# Mutations in a minibinder against the ascorbate-specific PTS system EIIA component

The target is the ascorbate-specific PTS system EIIA component of Shigella boydii serotype 4.

Target sequence: MKLRDSLAENKSIRLQAEAETWQDAVKIGVDLLVAADVVEPRYYQAILDAVEQHGPYFVLAPGLAMPHGRPEEGVKKTGFALVTLKKPLEFNHEDNDPVDILITMAAVDANTHQEVGIMQIVNLFEDEENFDRLRACRTEQEVLDLIDRTNAAA

Starting binder: MSEEERELWELARDFFKKHKNTSAYKVVDDYLSGKSKSLSIMEKALIAGSLAYPAYYAGDEDLKEAIKELKKLVRQ

Here is the predicted structure of the unmutated complex.
């Protein structure tokens, strides 16, 4: 599954969103996946419970979070949501706060999580200018075009 | 790199090999071998993301505490 196709088919892009807390920001992305029948509603609480137990484990790079739970915690199929925030939020991460880009990921198994999920996010931001290009996106088409250009340049 | 830091990186490399995570394995192995002198932002993200739920995916209780220390080291 391609990141680009998942976002387009599931209509799971929300740009310049407003949220008061990191929990609210995570919920925006999970709700997009619930609406697309990618995950069950309980996936949200599973992510929050994991943060309570392990800290902000999904804050991967400056400004970038990849909210995710486990396959058995309500994943129905593999899919992505993208949320950018109008105002960056603190996730209580020692090094990578504040966060304004959330790519919520649902993967049906561990291999899919790694090879379909993490690797596509890593590839997208291998060109570090893409952080700011994504922040500047205001329409779904701009996001899809950015991903397409990045993939063509690879 | 301290001997303690090197041992943590070797544990991470062994973990990635055990779980057939070839992308993260290569990044760590290049760093340990000196082929790469530093880790980029997204190389760190790959390692951190690949370690996010290591005990859950791996089922390896012995590695849980070492991986917690490695995550601190990678994250500064």
């Amino acid at each position: 599954m391609k990141l680009r196709d998942s976002l387009a088919e599931n209509k799971s892009i929300r740009l310049q969103a407003e949220a008061e807390t990191w929990q609210d920001a995570v919920k925006i992305g999970v709700d997009l996946l619930v609406a697309a029948d990618v995950v069950e509603p309980r996936y949200y609480q599973a992510i929050l419970d994991a943060v309570e137990q392990h800290g902000p484990y999904f804050v991967l790079a400056p400004g970038l979070a990849m909210p995710h739970g486990r396959p058995e915690e309500g994943v129905k199929k593999t899919g992505f949501a993208l949320v950018t925030l109008k105002k960056p939020l603190e996730f209580n991460h020692e090094d990578n706060d504040p966060v304004d880009i959330l790519i919520t990921m649902a993967a049906v198994d561990a291999n899919t999580h790694q090879e379909v999920g993490i690797m596509q996010i890593v590839n997208l931001f291998e060109d570090e200018e893409n952080f700011d290009r994504l922040r500047a996106c205001r329409t779904e088409q701009e996001v899809l075009d950015l991903i397409d250009r990045t993939n063509a340049a690879a | 790199m301290s001997e303690e830091e090197r041992e943590l990186w070797e544990l991470a490399r062994d973990f990635f090999k055990k779980h057939k995570n070839t992308s993260a394995y290569k990044v760590v192995d290049d760093y340990l071998s000196g082929k790469s002198k530093s880790l980029s932002i997204m190389e760190k993200a790959l390692i951190a993301g690949s370690l996010a739920y290591p005990a859950y995916y791996a089922g390896d209780e012995d590695l849980k505490e070492a991986i917690k220390e490695l995550k601190k080291l990678v994250r500064q």

All structures, and every verdict on how a mutation affects binding, come from computation rather than measurement.

## Helix 3 and its surroundings

The first mutant of the binder has proline in place of Ala24, which has no stable target contact, and methionine in place of Tyr57, which rests on target Ala110. It is predicted to bind far more tightly and becomes the parent. Pro24 only grazes target Gln114, whereas Met57 lies against target Tyr57, His68, Gly69 and Arg70. A flexible, nonpolar chain plausibly suits this patch of loops, although the two mutations cannot be credited separately.

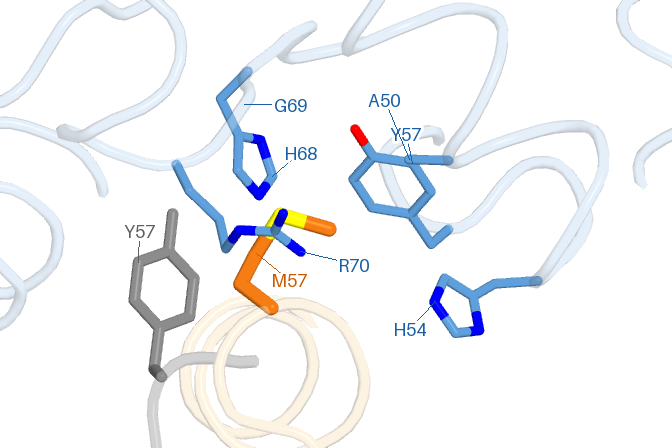
Methionine (orange) in place of binder Tyr57 (gray, old binder overlaid on the new pose), with target Tyr57, His68, Gly69 and Arg70 (blue). Here and below, any dashes link polar atoms that lie close in one sampled model; some don't hold up in repeat predictions, and the text doesn't count them.

The second mutant puts valine in place of both Pro24 and Ala45, and glutamine in place of Gly49. In the parent, Pro24 grazes target Gln114, Ala45 meets target Leu60, and Gly49 brushes target Leu60 and Ile118. Much weaker binding is predicted, and the parent stays. No reliable bound structure emerges, so crowding near target Leu60 is only a guess.

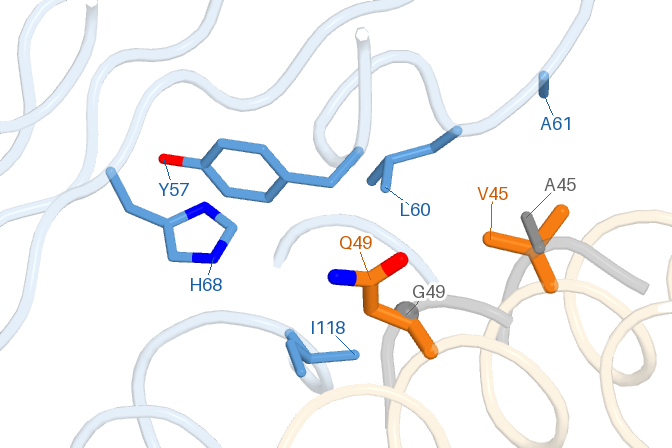
Glutamine in place of Gly49 and valine in place of Ala45, with target Leu60, Ala61 and Ile118.

Next come histidine in place of Pro24, lysine in place of Ile41, tryptophan in place of Tyr56 and asparagine in place of Met57. On the target, the old residues touch Gln114 (lightly), Glu128, His54 with Tyr57, and the loop patch, respectively. This mutant is predicted to bind far more weakly and is dropped. Its placement is too uncertain for contacts to explain the loss.

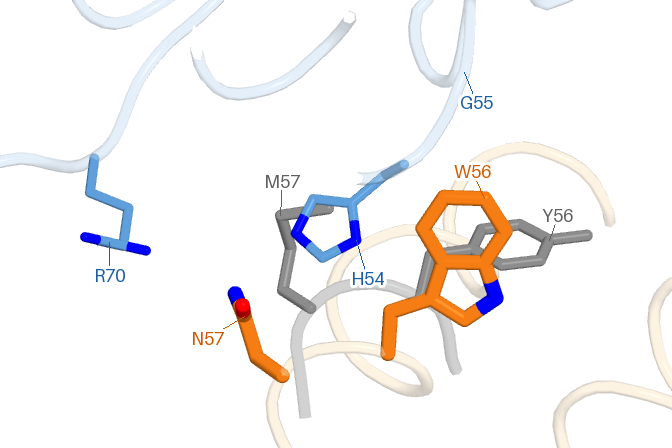
Asparagine in place of Met57 and tryptophan in place of Tyr56, old binder overlaid, with target His54 and Arg70.

Phenylalanine in place of Leu46, which contacts target Met119 and Val122, accompanies serine in place of Met57 at the loop patch. Predicted binding is much weaker, so neither is kept. The binder shifts, and Phe46 adds target Ile118 while Ser57 holds no lasting contact. New hydrogen bonds elsewhere apparently cannot offset the lost packing.

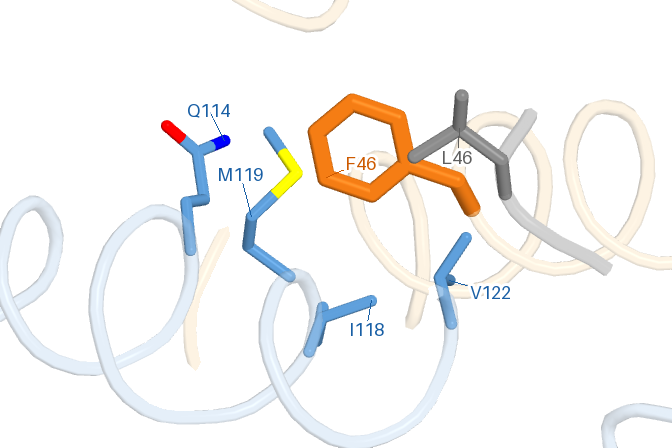
Phenylalanine in place of Leu46, with target Ile118, Met119 and Val122.

The fifth mutant has leucine in place of Met57 at the loop patch, and asparagine in place of both Ile41, which touches target Glu128, and Arg75, which forms salt bridges with target Glu94 and Asp95. It is predicted to bind more weakly, and the parent stands. Leu57 preserves the patch contacts, but Asn41 only skims the target and Asn75 trades the salt bridges for a hydrogen bond to target Asp95. The asparagines may therefore cost more than the leucine.

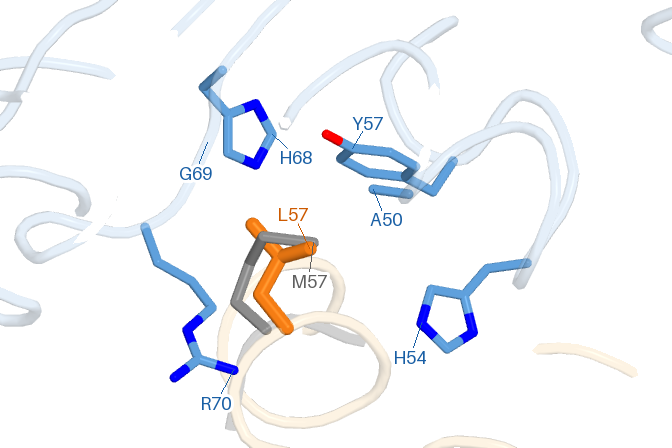
Leucine in place of Met57, with target Tyr57, His68, Gly69 and Arg70.

## Helix 4, the central contacts and the rim

Alanine in place of Ser23 is combined with glutamate in place of Asp62 and arginine in place of Lys71. Ser23 lies on target Met119, Asp62 has no stable partner, and Lys71 brushes target His93. Tighter binding is predicted, making this the parent. Ala23 keeps the old contact and Glu62 gains none, while Arg71 forms salt bridges with target Glu94 and Asp95. Its longer reach and broad guanidinium group probably suit this acidic pair.

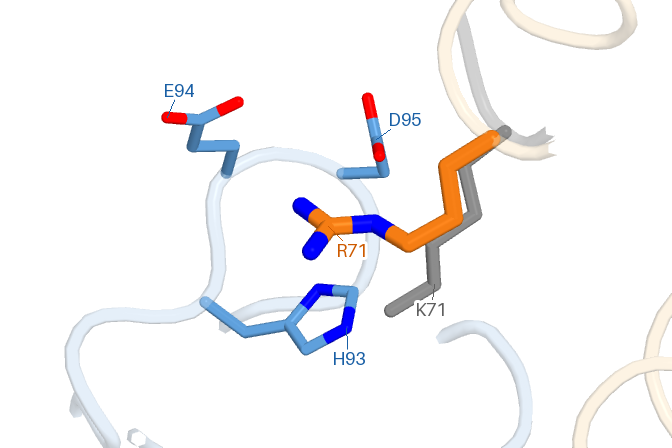
Arginine in place of Lys71, with target His93, Glu94 and Asp95.

The seventh mutant carries isoleucine in place of Asn21, lysine in place of Ser33, aspartate in place of Ser50 and arginine in place of Met57. Asn21 touches target Gln114, Ser50 hydrogen-bonds to it, Met57 covers the loop patch, and Ser33 has no regular contact. The set is predicted to bind far more weakly and is discarded. No dependable pose is found, though charges within a close-fitting interface could be costly.

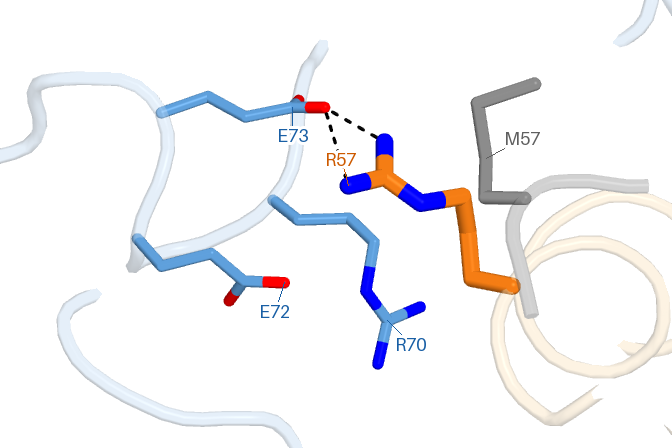
Arginine in place of Met57, old binder overlaid, with target Arg70, Glu72 and Glu73.

The next mutations affect residues without stable target contacts: arginine in place of Lys26, glutamate in place of Ala58, asparagine in place of Asp60 and alanine in place of Leu73. The mutant is predicted to bind more tightly, and all four carry forward. Only Glu58 reaches the target, grazing its Ala110, so the contacts leave the gain unexplained.

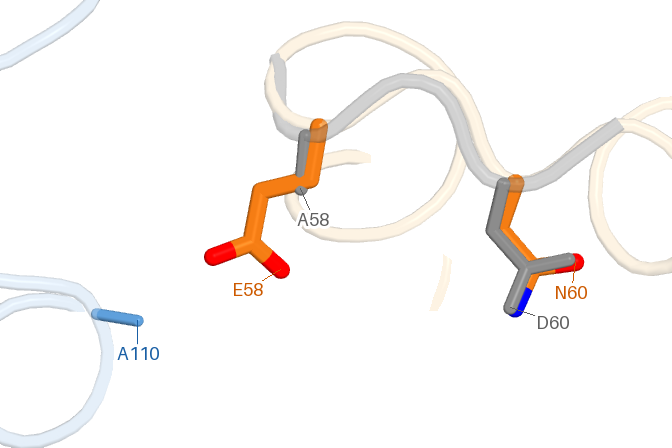
Glutamate in place of Ala58 and asparagine in place of Asp60, with target Ala110.

The ninth mutant has isoleucine in place of Ala45, phenylalanine in place of Tyr56, arginine in place of Met57 and leucine in place of Ala73. The first three old residues meet target Leu60, target His54 and Tyr57, and the loop patch, respectively; Ala73 has no steady partner. Binding is predicted to be far weaker, leaving the parent unchanged. Phe56 retains its contacts and Arg57 gains a salt bridge to target Glu73, but Ile45 moves to target Ala61 and Leu64, and binder Met42 loses target Phe125 and Phe131. Bulk at position 45 may disturb the neighboring hydrophobic packing.

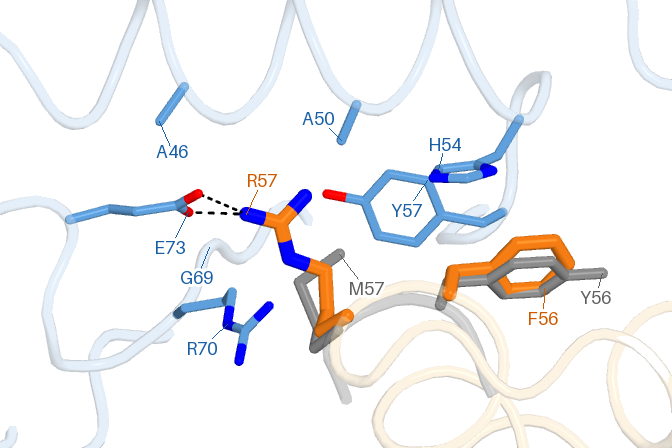
Arginine in place of Met57 and phenylalanine in place of Tyr56, with target His54, Tyr57, Arg70 and Glu73.

Glycine in place of Lys20, which skims target Glu115, is paired with threonine in place of Ser38, which lacks a stable contact. The pair is predicted to bind slightly more tightly and gives the new parent. Neither position changes its contacts, and although binder Arg75 regains packing against target Asp95, the cause is unclear.

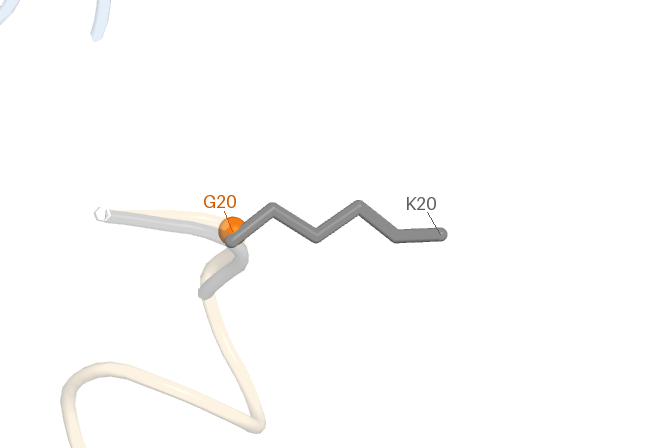
Glycine in place of Lys20, with no target residue near enough to show.

## Around target Gln114 and the acidic loop

The eleventh mutant puts leucine in place of Ala23, Ser50 and Lys64, which respectively touch target Met119, hydrogen-bond to target Gln114 and graze target His54. It is predicted to bind much more weakly and is set aside. The complex cannot be modelled with confidence, but leucine cannot supply the serine's side-chain hydrogen bond and may be too large there.

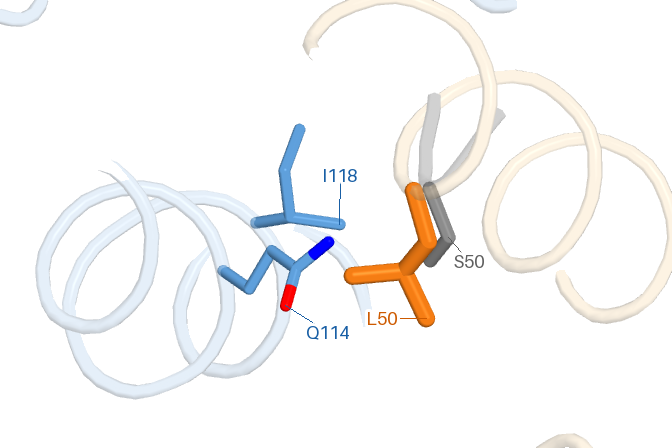
Leucine in place of Ser50, with target Gln114 and Ile118.

Another mutant combines phenylalanine in place of Trp9, histidine in place of Asn21 and leucine in place of Ala48. Only Asn21 consistently touches the target, at Gln114. Predicted binding is essentially unchanged, and the parent is retained. His21 keeps that contact and the other two make none, which may explain the tolerance.

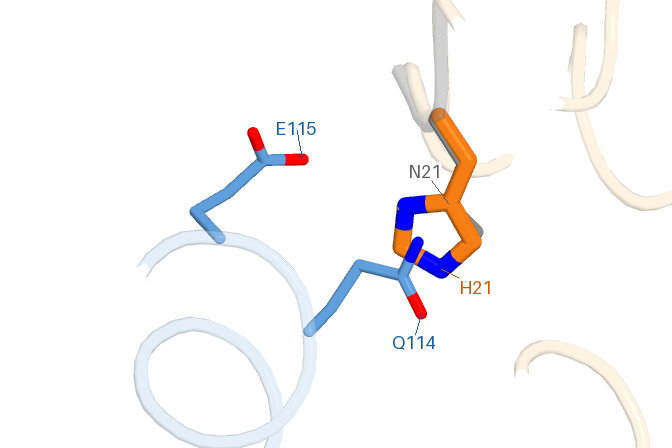
Histidine in place of Asn21, with target Gln114 and Glu115.

Valine in place of Ala45, beside target Leu60, comes with phenylalanine in place of Arg71, the partner of target Glu94 and Asp95. The prediction is for far weaker binding, so both are dropped. Val45 touches target Leu60 and Ala61, while Phe71 rests on target His93 with no salt bridges. Lost charge pairing and added bulk at position 45 could both contribute.

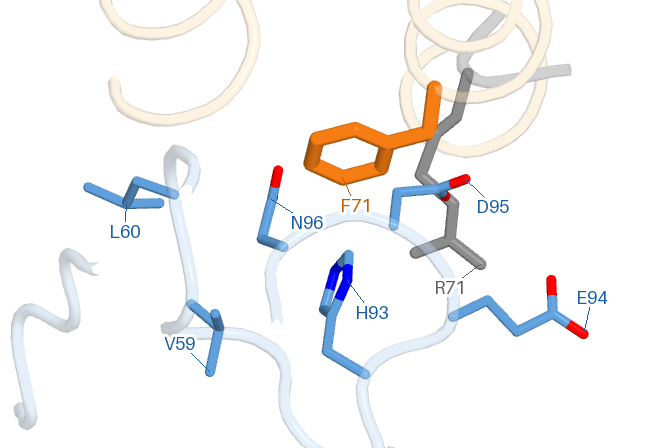
Phenylalanine in place of Arg71, with target His93, Glu94 and Asp95.

The fourteenth mutant has threonine in place of Ser50, which hydrogen-bonds to target Gln114, and lysine in place of Arg71 at the acidic pair. It is predicted to bind more weakly and is not adopted. Thr50 preserves the hydrogen bond, but Lys71 merely brushes target His93. This fits a preference for arginine, although threonine's extra methyl group may also matter.

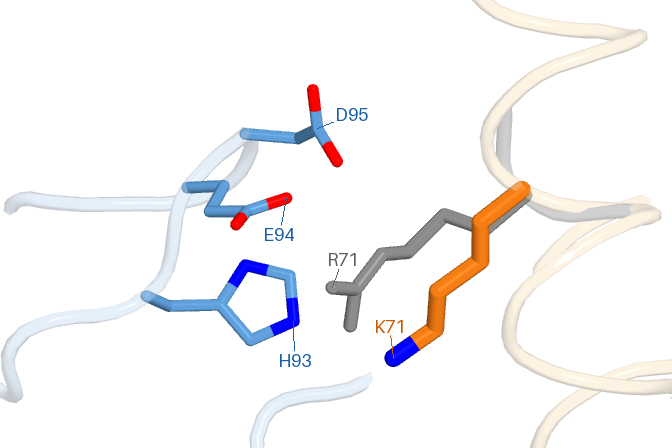
Lysine in place of Arg71, with target His93, Glu94 and Asp95.

## The interface as a whole

The best design is the tenth mutant, which also inherits the mutations of the first, sixth and eighth. It is predicted to bind far more tightly than the starting binder, with a confidently modelled interface.

Final binder: MSEEERELWELARDFFKKHGNTAPYRVVDDYLSGKSKTLSIMEKALIAGSLAYPAYMEGNEELKEAIKELRKAVRQ

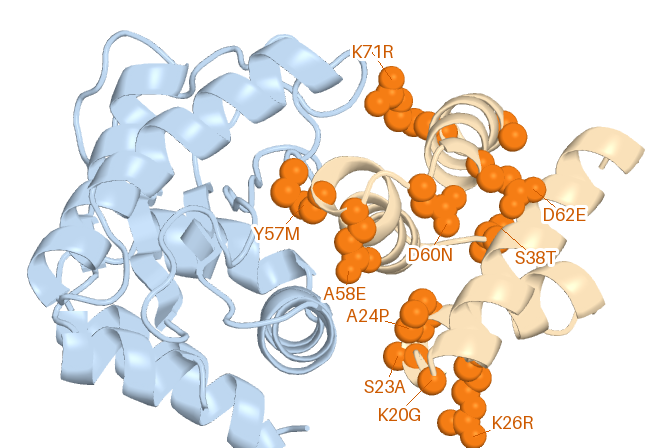
The final complex, with the target pale blue, the binder pale orange and side chains that differ from the start as orange spheres.

The predictions favor a flexible, nonpolar side chain at binder position 57, preferably methionine, against target Tyr57 and His68 through Arg70, with binder Tyr53 and Tyr56 packing nearby. They favor arginines at 71 and 75 facing target Glu94 and Asp95, a small alanine at 45 against target Leu60, and serine at 50 to hydrogen-bond with target Gln114. Nonpolar Met42 and Leu46 cover the target's surface around Val122, while binder Ile41 lies against target Glu128.

They disfavor polar or charged residues at 57, branched bulk at 45, larger side chains at 50 and loss of either arginine, even when new polar contacts appear elsewhere. Because every mutant carries several mutations, each of these preferences remains an inference.